Designing a minibinder against a Yippee domain-containing protein

The target is a Yippee domain-containing protein from the plant order Lamiales. Its sequence, which may cover just one domain, is: METTTLVRFDQNEDASFYLCRQCKTHVALQQELLHKIVHNHHGLFNNMVNVALGQNYAVVTDQITATASCINCNSNFGAKFISLKFETPAIKAGRFMIDMTNLLLWKGNRLVYAHTEEPVQNA

The site spans several strands and their adjoining loops. The binder is a helical protein of 91 residues that starts as: GVQEVLELYRKIIEGLKNGGKKEEAREKKEEIMEAIEEQGFSFKELQWIVFVMTVYAEENGFDDLGEKLEKIMDSENIVEDLDEILEEALA

A model of the two together, with the target as the first chain:
Amino acid sequence: METTTLVRFDQNEDASFYLCRQCKTHVALQQELLHKIVHNHHGLFNNMVNVALGQNYAVVTDQITATASCINCNSNFGAKFISLKFETPAIKAGRFMIDMTNLLLWKGNRLVYAHTEEPVQNA
Amino acid sequence: GVQEVLELYRKIIEGLKNGGKKEEAREKKEEIMEAIEEQGFSFKELQWIVFVMTVYAEENGFDDLGEKLEKIMDSENIVEDLDEILEEALA
């Protein structure tokens, strides 16, 4: 039986973490963000939780990735690097390339959009 | 291959970061462009190269270079655009 219990972070005034924008499933502590690509709003994450991986596919001959999505609602986040021949400080096997427009951020006392840090709409 | 191009680029960035010898960096840039012309990389391979170049530039504090590289990732003239961007960076 493959029952997966979702990881939950404490949502308090001392906590900062990312959530799925669609369903608010918790996906990463803020400190897991290693590098933010300014102009396309992507982030390279060291690790994530509650993320489902798709089939491995080759980007190029020596580069294998898998799509990464919310385990709860299947919202597409981006990809996980499975095998890399060339690495940088942030681009390493096991790490994630995530479109941050698909994330929210809890910042201790409020919920914001991850890529702009603007407050989520007050309605 | 792709790894060889990226190792040459890494050396260019390290040279620029240390205020180093631009002439050596220009030689490596010419090696990159020659390798691209001779090996006939696919568009997907070029996109990956430019993506990694973008991230690495930004990781090393070259945000303007990274911004320019990101903008050409889907360009139909990606090789010519890359050549121009690297030439400008080493001017």
């Amino acid at each position: 039986m493959e029952t997966t219990t979702l990881v939950r972070f404490d949502q308090n005034e001392d906590a900062s973490f990312y959530l799925c924008r669609q369903c608010k499933t918790h996906v990463a502590l803020q400190q897991e963000l290693l590098h933010k690509i300014v102009h396309n709003h992507h982030g390279l994450f060291n690790n994530m939780v509650n993320v489902a991986l798709g089939q491995n596919y080759a980007v190029v001959t020596d580069q294998i990735t898998a799509t990464a999505s919310c385990i709860n609602c299947n919202s597409n986040f981006g990809a996980k690097f499975i095998s890399l021949k060339f690495e940088t400080p942030a681009i390493k096997a096991g790490r994630f390339m995530i479109d941050m427009t698909n994330l929210l951020l809890w910042k201790g006392n409020r919920l914001v959009y991850a890529h702009t840090e603007e407050p989520v709409q007050n309605a | 291959g792709v790894q060889e191009v990226l190792e040459l680029y890494r050396k260019i960035i390290e040279g620029l970061k240390n205020g180093g010898k631009k002439e050596e960096a220009r030689e490596k840039k010419e090696e990159i462009m020659e390798a691209i012309e001779e090996q006939g990389f696919s568009f997907k391979e070029l996109q990956w190269i430019v993506f990694v170049m973008t991230v690495y530039a930004e990781e090393n504090g070259f945000d303007d270079l990274g911004e320019k590289l990101e903008k050409i990732m889907d360009s139909e003239n990606i090789v010519e655009d890359l050549d121009e961007i690297l030439e400008e960076a080493l001017a």

Binder helix 3 lies across a largely hydrophobic target patch that includes I37, F81, L84, I91 and M97. Helix 1 meets the target loop around F86, and helix 4 sits by target I37 and H39. All structures and binding changes here are computed predictions, with no measurement to confirm them. Each step makes its swaps on the best design so far.

Step 1 makes F51I and E58D in helix 3 and E70L in helix 4. F51 touches target I37, I91 and M97, E58 hydrogen-bonds to target H35, and E70 rests on target I37 and H39. The swaps are predicted to make the design bind worse. D58 keeps its hydrogen bond, but I51 only grazes the target and L70 loses target I37. Thinner packing may be the cause, though no single swap can be blamed.

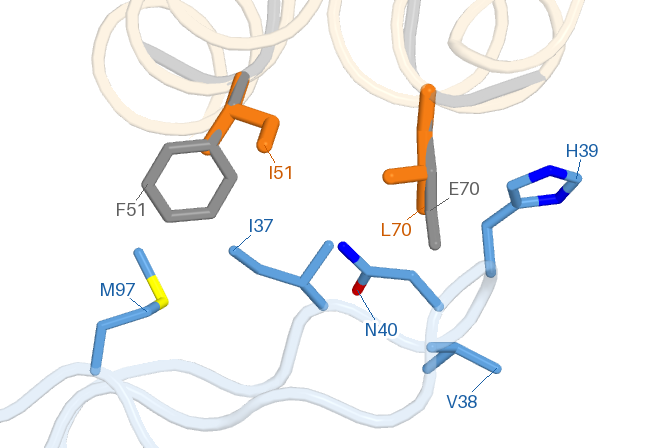
E70L and F51I near target I37, H39 and M97, with the old binder laid onto the new pose, old side chains gray, new ones orange and target residues blue. Each close-up shows one of several predicted models, with close polar atoms joined by dashes; the text counts only contacts that most of the models share.

Step 2 tries F51H and E70Y, again replacing the two side chains that meet target I37. The modelled hold on the target is far looser. H51 touches only target M97, Y70 lies against target H39 and N40, and binder Q3 and V52 lose target K85 and I91, respectively. A polar histidine may suit the hydrophobic patch poorly.

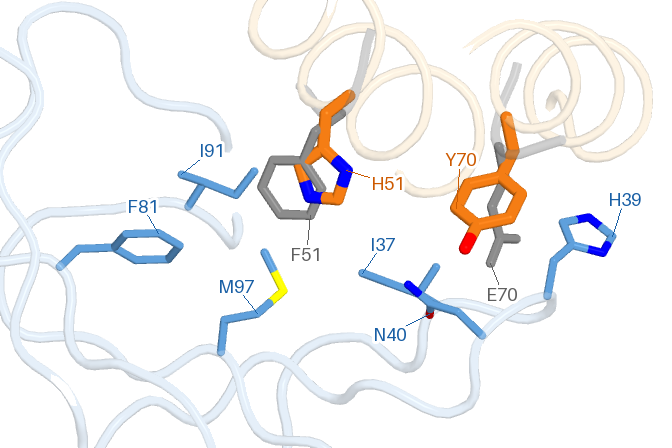
E70Y and F51H beside target I37, H39, N40 and M97.

Step 3 brings E58F and E59R to helix 3. E58 bonds to target H35, while E59 lies on target P89 and hydrogen-bonds to target T88 and the A90 backbone. For predicted binding, the pair is strongly detrimental. The binder cannot be placed reliably, so its new contacts are unknown. Neither replacement accepts hydrogen bonds as glutamate does, which may explain the loss.

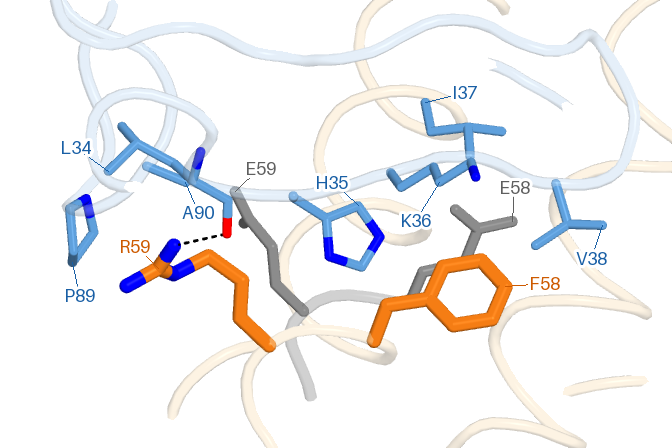
E59R and E58F with target H35, K36, P89 and A90.

Step 4 makes Y56L and E59L, at two helix 3 residues that both contact target T88 and P89. This is predicted to make the design bind much worse. No dependable arrangement of the complex emerges. Leucine has neither an aromatic ring nor a polar tip, so it probably leaves this target loop without its hydrogen-bond partner.

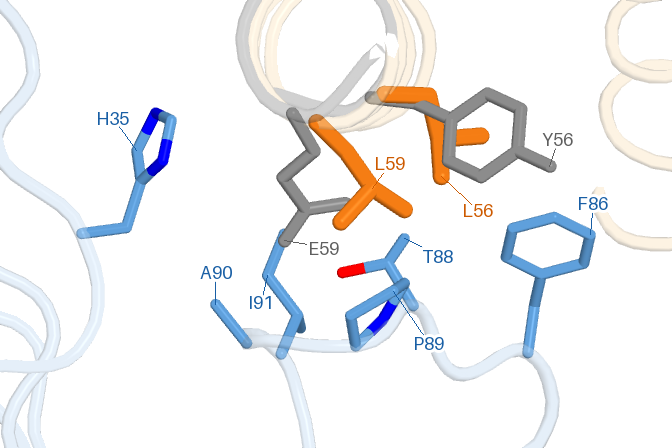
E59L and Y56L near target T88, P89 and A90, with the variant laid onto the earlier design's pose.

Step 5 combines F51M and Y56R, removing the rings that cover target I37, I91 and M97 and target T88 and P89. The computed hold is much looser. Where the binder sits becomes uncertain, so contacts cannot explain the result, although a charged arginine may be a poor substitute for a ring against proline.

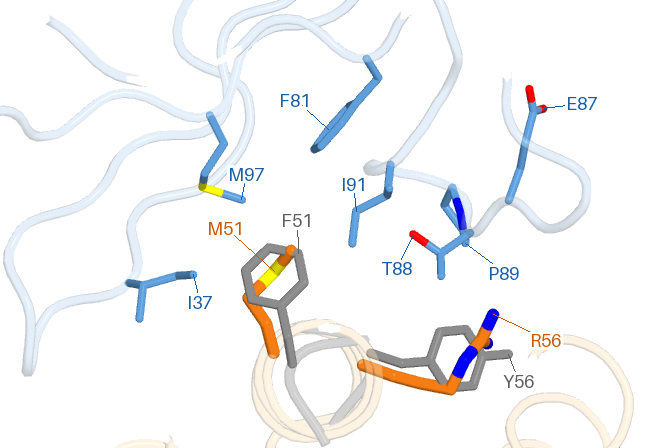
F51M and Y56R with target I37, T88, P89 and M97.

Step 6 moves to helix 1 with Q3N and R10Y. Q3 touches target K85, and R10 lies on target F86 while bonding to the target's E87 backbone. For predicted binding, these swaps are detrimental. Both new residues keep those contacts, and N3 also reaches target F86, but binder V52 loses that ring. Rearranged packing there is a possible, though weakly supported, explanation.

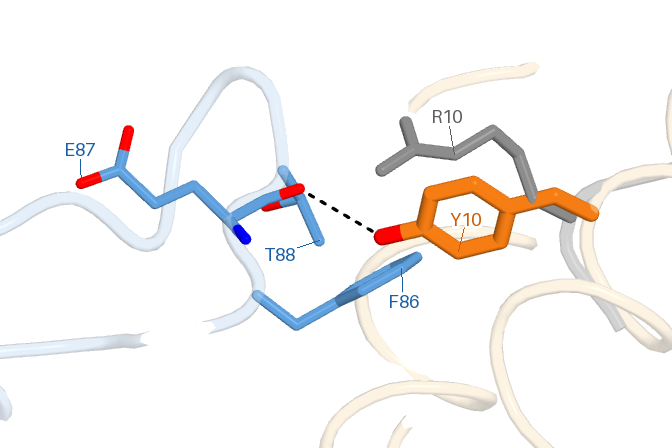
R10Y beside target F86, E87 and T88.

Step 7 makes V2T, E58R and E70D. V2, in helix 1, has no lasting target contact, E58 bonds to target H35, and E70 touches target I37 and H39. Together the swaps are predicted to make the design bind better, and all three are carried forward. T2 remains free, R58 hydrogen-bonds to the backbone of target K36, and D70 sits against target I37 and V38 while bonding to the V38 and H39 backbone. Binder E59 and D74 gain packing with target A90 and H39, respectively, while binder V55 loses target L44. The shorter aspartate plausibly places its carboxylate well for the loop's backbone amides, but its share of the gain is not isolated.

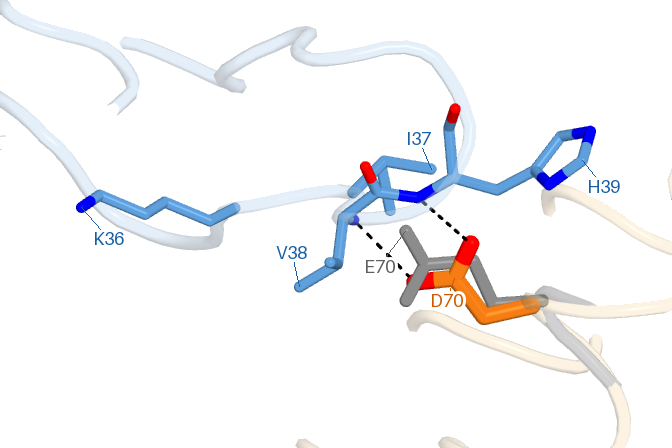
E70D near target I37, V38 and H39, with the old binder laid onto the new pose.

Step 8 introduces R10W and E59F. R10 contacts target F86 and E87, and E59 engages target T88, P89 and A90. The predicted hold is far looser. The model settles on no trustworthy placement. As in steps 3 and 4, losing the E59 carboxylate is a likely contributor, though another swap accompanies it each time.

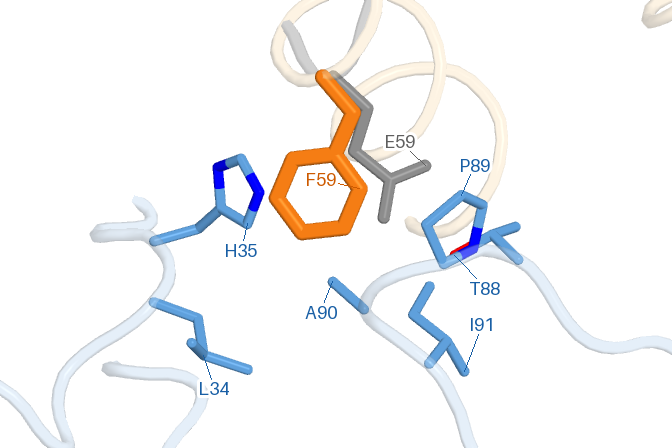
E59F near target T88, P89 and A90, with the variant laid onto the earlier design's pose.

Step 9 makes L6N, E7D and R10V, at three helix 1 residues that surround target F86. For computed binding, the set is detrimental. All three replacements still touch the ring, but V10 does not bond to the target's E87 backbone. The shorter or more polar side chains probably shelter the phenylalanine less well.

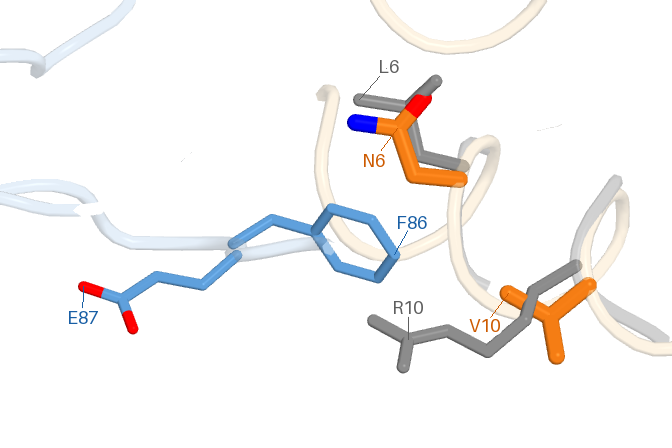
R10V and L6N beside target F86 and E87.

Step 10 tries L6Y, E7K and D70Q. L6 and E7 flank target F86, and D70 bonds to the backbone of target V38 and H39. The swaps are expected to make the design bind much worse. The complex is too uncertain to read contacts from. Crowding around target F86, the charge reversal and the loss of the aspartate could each contribute.

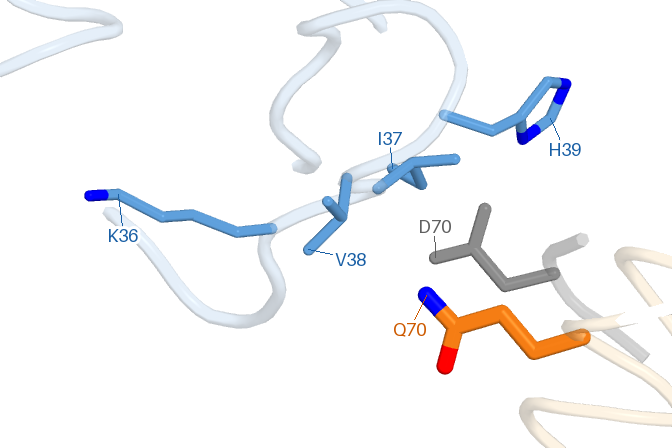
D70Q with target K36, I37, V38 and H39.

Step 11 pairs L6V with Y56F. L6 touches target F86, and Y56 lies on target T88 and P89. The modelled hold is far looser. Both new residues keep the same partners, yet binder E59 loses its hydrogen bond to target T88. The tyrosine hydroxyl may help organize that polar contact, or valine may be too short to cover target F86 well.

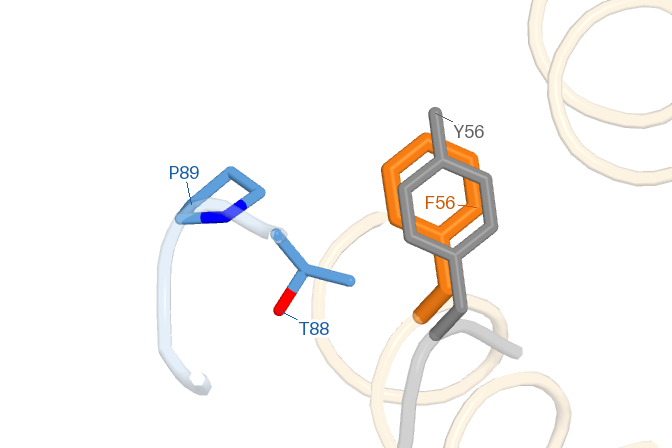
Y56F beside target T88 and P89.

Step 12 makes K44E and F51L in helix 3. K44 only brushes target V60, while F51 meets target I37, I91 and M97. For predicted binding, the pair is beneficial, and both swaps join the best design so far. E44 settles against target V60, and L51 keeps only target M97. The contacts do not clearly explain the gain, but they suggest that position 51 can do without an aromatic ring.

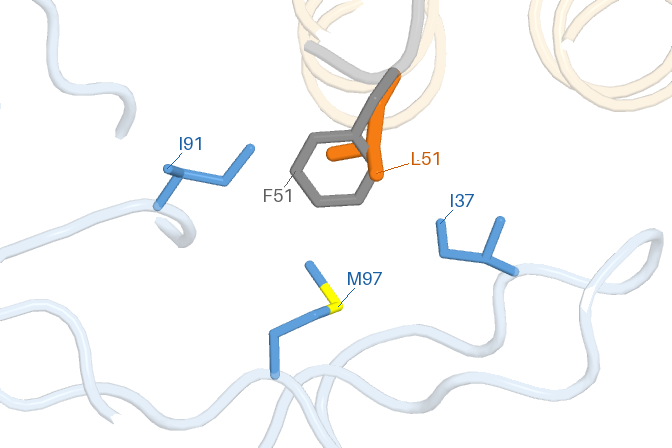
F51L with target I37, I91 and M97.

Step 13 combines Q3K, V55L and D70E. Q3 touches target K85, V55 in helix 3 meets target H35 and I91, and D70 now bonds to the target's H39 side chain as well as the loop backbone. These swaps are predicted to make the design bind much worse. K3 and L55 keep their partners, but E70 retains only the bond to the target's V38 backbone. Binder L51 and M73 lose target M97 and I37, respectively, although binder R58 gains target H35. The longer side chains may push helices 3 and 4 out of their close fit.

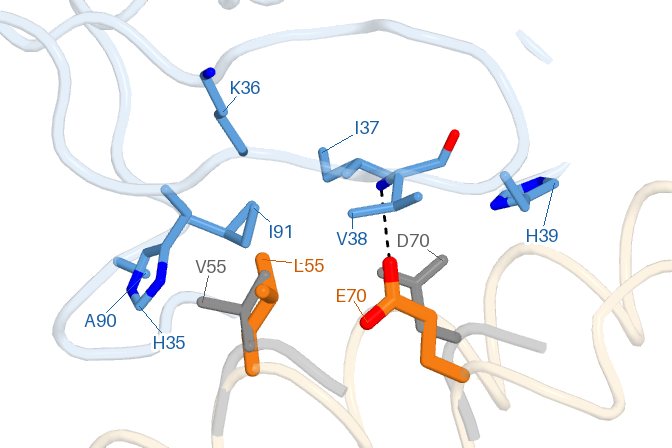
D70E and V55L near target H35, V38, H39 and I91.

Step 14 makes L51I and D74H. L51 touches target M97, and D74, in a binder loop, lies against target H39 and hydrogen-bonds to it. The predicted hold is neither clearly tighter nor looser, so neither swap is kept. I51 shifts to target I37, while H74 bonds to the target's H39 backbone and touches N40. The old and new contacts may be of similar worth.

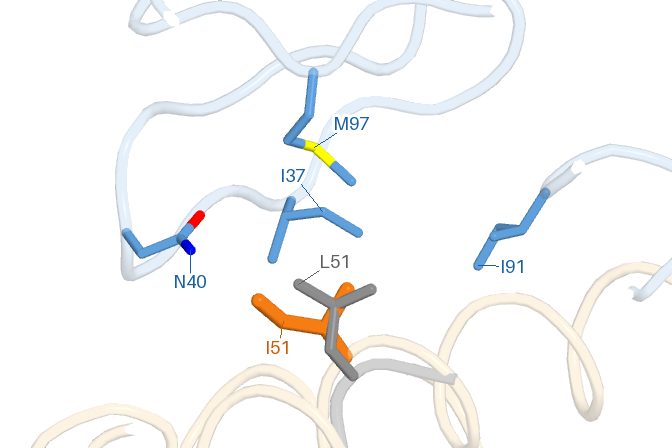
L51I with target I37, N40, I91 and M97.

Step 15 tries E24L, E44A and D74N. E24, in helix 2, makes no stable target contact, E44 touches target V60, and D74 bonds to target H39. For computed binding, the set is roughly neutral and is not carried forward. L24 stays free, while A44 and N74 merely skim target T61 and H39, respectively. The lost contacts seem to matter little, unless the swaps offset one another.

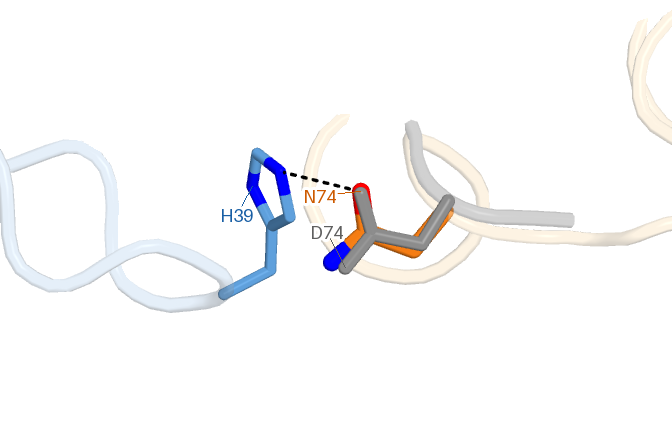
D74N beside target H39.

Step 16 makes W48F and R58S in helix 3. W48 nestles among target T61, Q63, F81, L84 and I91, and R58 bonds to the target's K36 backbone. The swaps are predicted to make the design bind worse. F48 reaches only target Q63, S58 hardly meets target H35, and binder E59 loses its packing against target A90. Phenylalanine is probably too small for the tryptophan's pocket, and serine too short for the backbone bond.

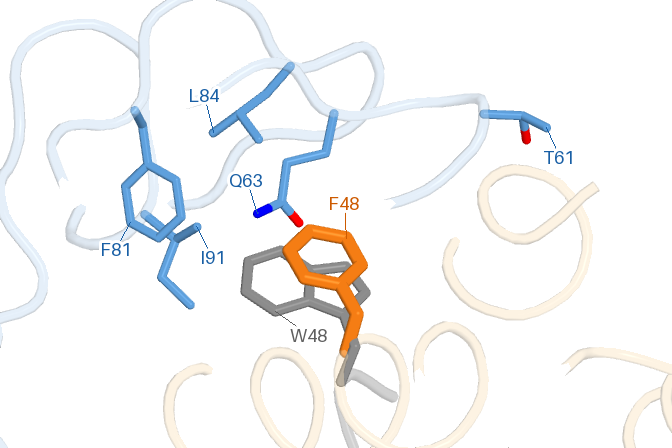
W48F with target T61, Q63, F81, L84 and I91.

Step 17 pairs Q3S in helix 1 with E45D in helix 3. Q3 touches target K85, and E45 rests on target V60 and T61. The modelled hold is tighter, and both swaps are kept. S3 still meets target K85 and now hydrogen-bonds to target D62 through both side chain and backbone. D45 bonds to the backbone of target T61, and binder T2 also bonds to that threonine, while binder D70 loses its bond to the target's H39 side chain. The shorter residues likely let the start of helix 1 approach the target loop closely enough to pair with it.

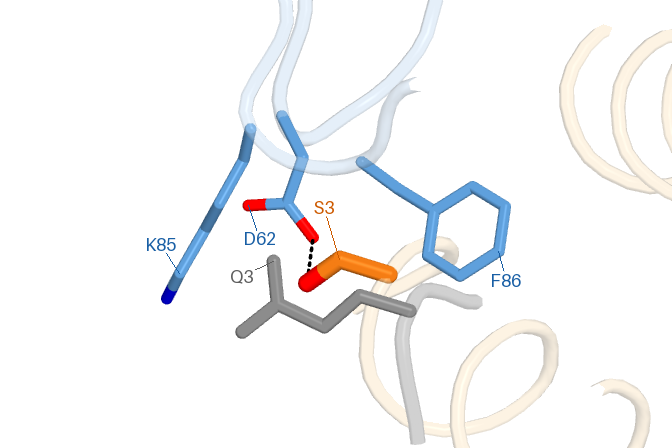
Q3S beside target D62, K85 and F86.

The best design overall comes from step 17 and is predicted to bind far better than the start. It carries V2T, Q3S, K44E, E45D, F51L, E58R and E70D: GTSEVLELYRKIIEGLKNGGKKEEAREKKEEIMEAIEEQGFSFEDLQWIVLVMTVYARENGFDDLGEKLDKIMDSENIVEDLDEILEEALA

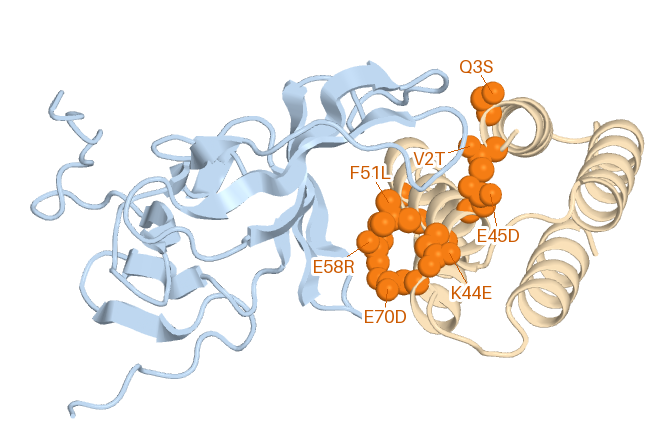
The whole final complex, with the target pale blue, the binder pale orange and side chains that differ from the start as orange spheres.

For this target, the predictions favor a hydrophobic center on binder helix 3. A large W48 lies against target F81, L84 and I91, compact valines at 52 and 55 meet target I91, and a nonpolar residue such as L51 covers target I37 and M97. The target loop from F86 to A90 is best served by binder L6, E7 and R10 around its phenylalanine, a tyrosine at 56 and a hydrogen-bonding glutamate at 59.

Around that center, the predictions favor polar groups that reach the target's loops and exposed backbone. Binder T2, S3 and D45 pair with target T61 and D62, binder R58 with target K36, and binder D70 with target V38 and H39. Binder positions 44 and 74 appear more tolerant. Because the swaps come in groups, each preference is an inference. The predictions argue against removing the carboxylate at 59, replacing the tyrosine at 56, shrinking 48, putting a polar residue at 51, lengthening 55 or 70, and disturbing the side chains around target F86.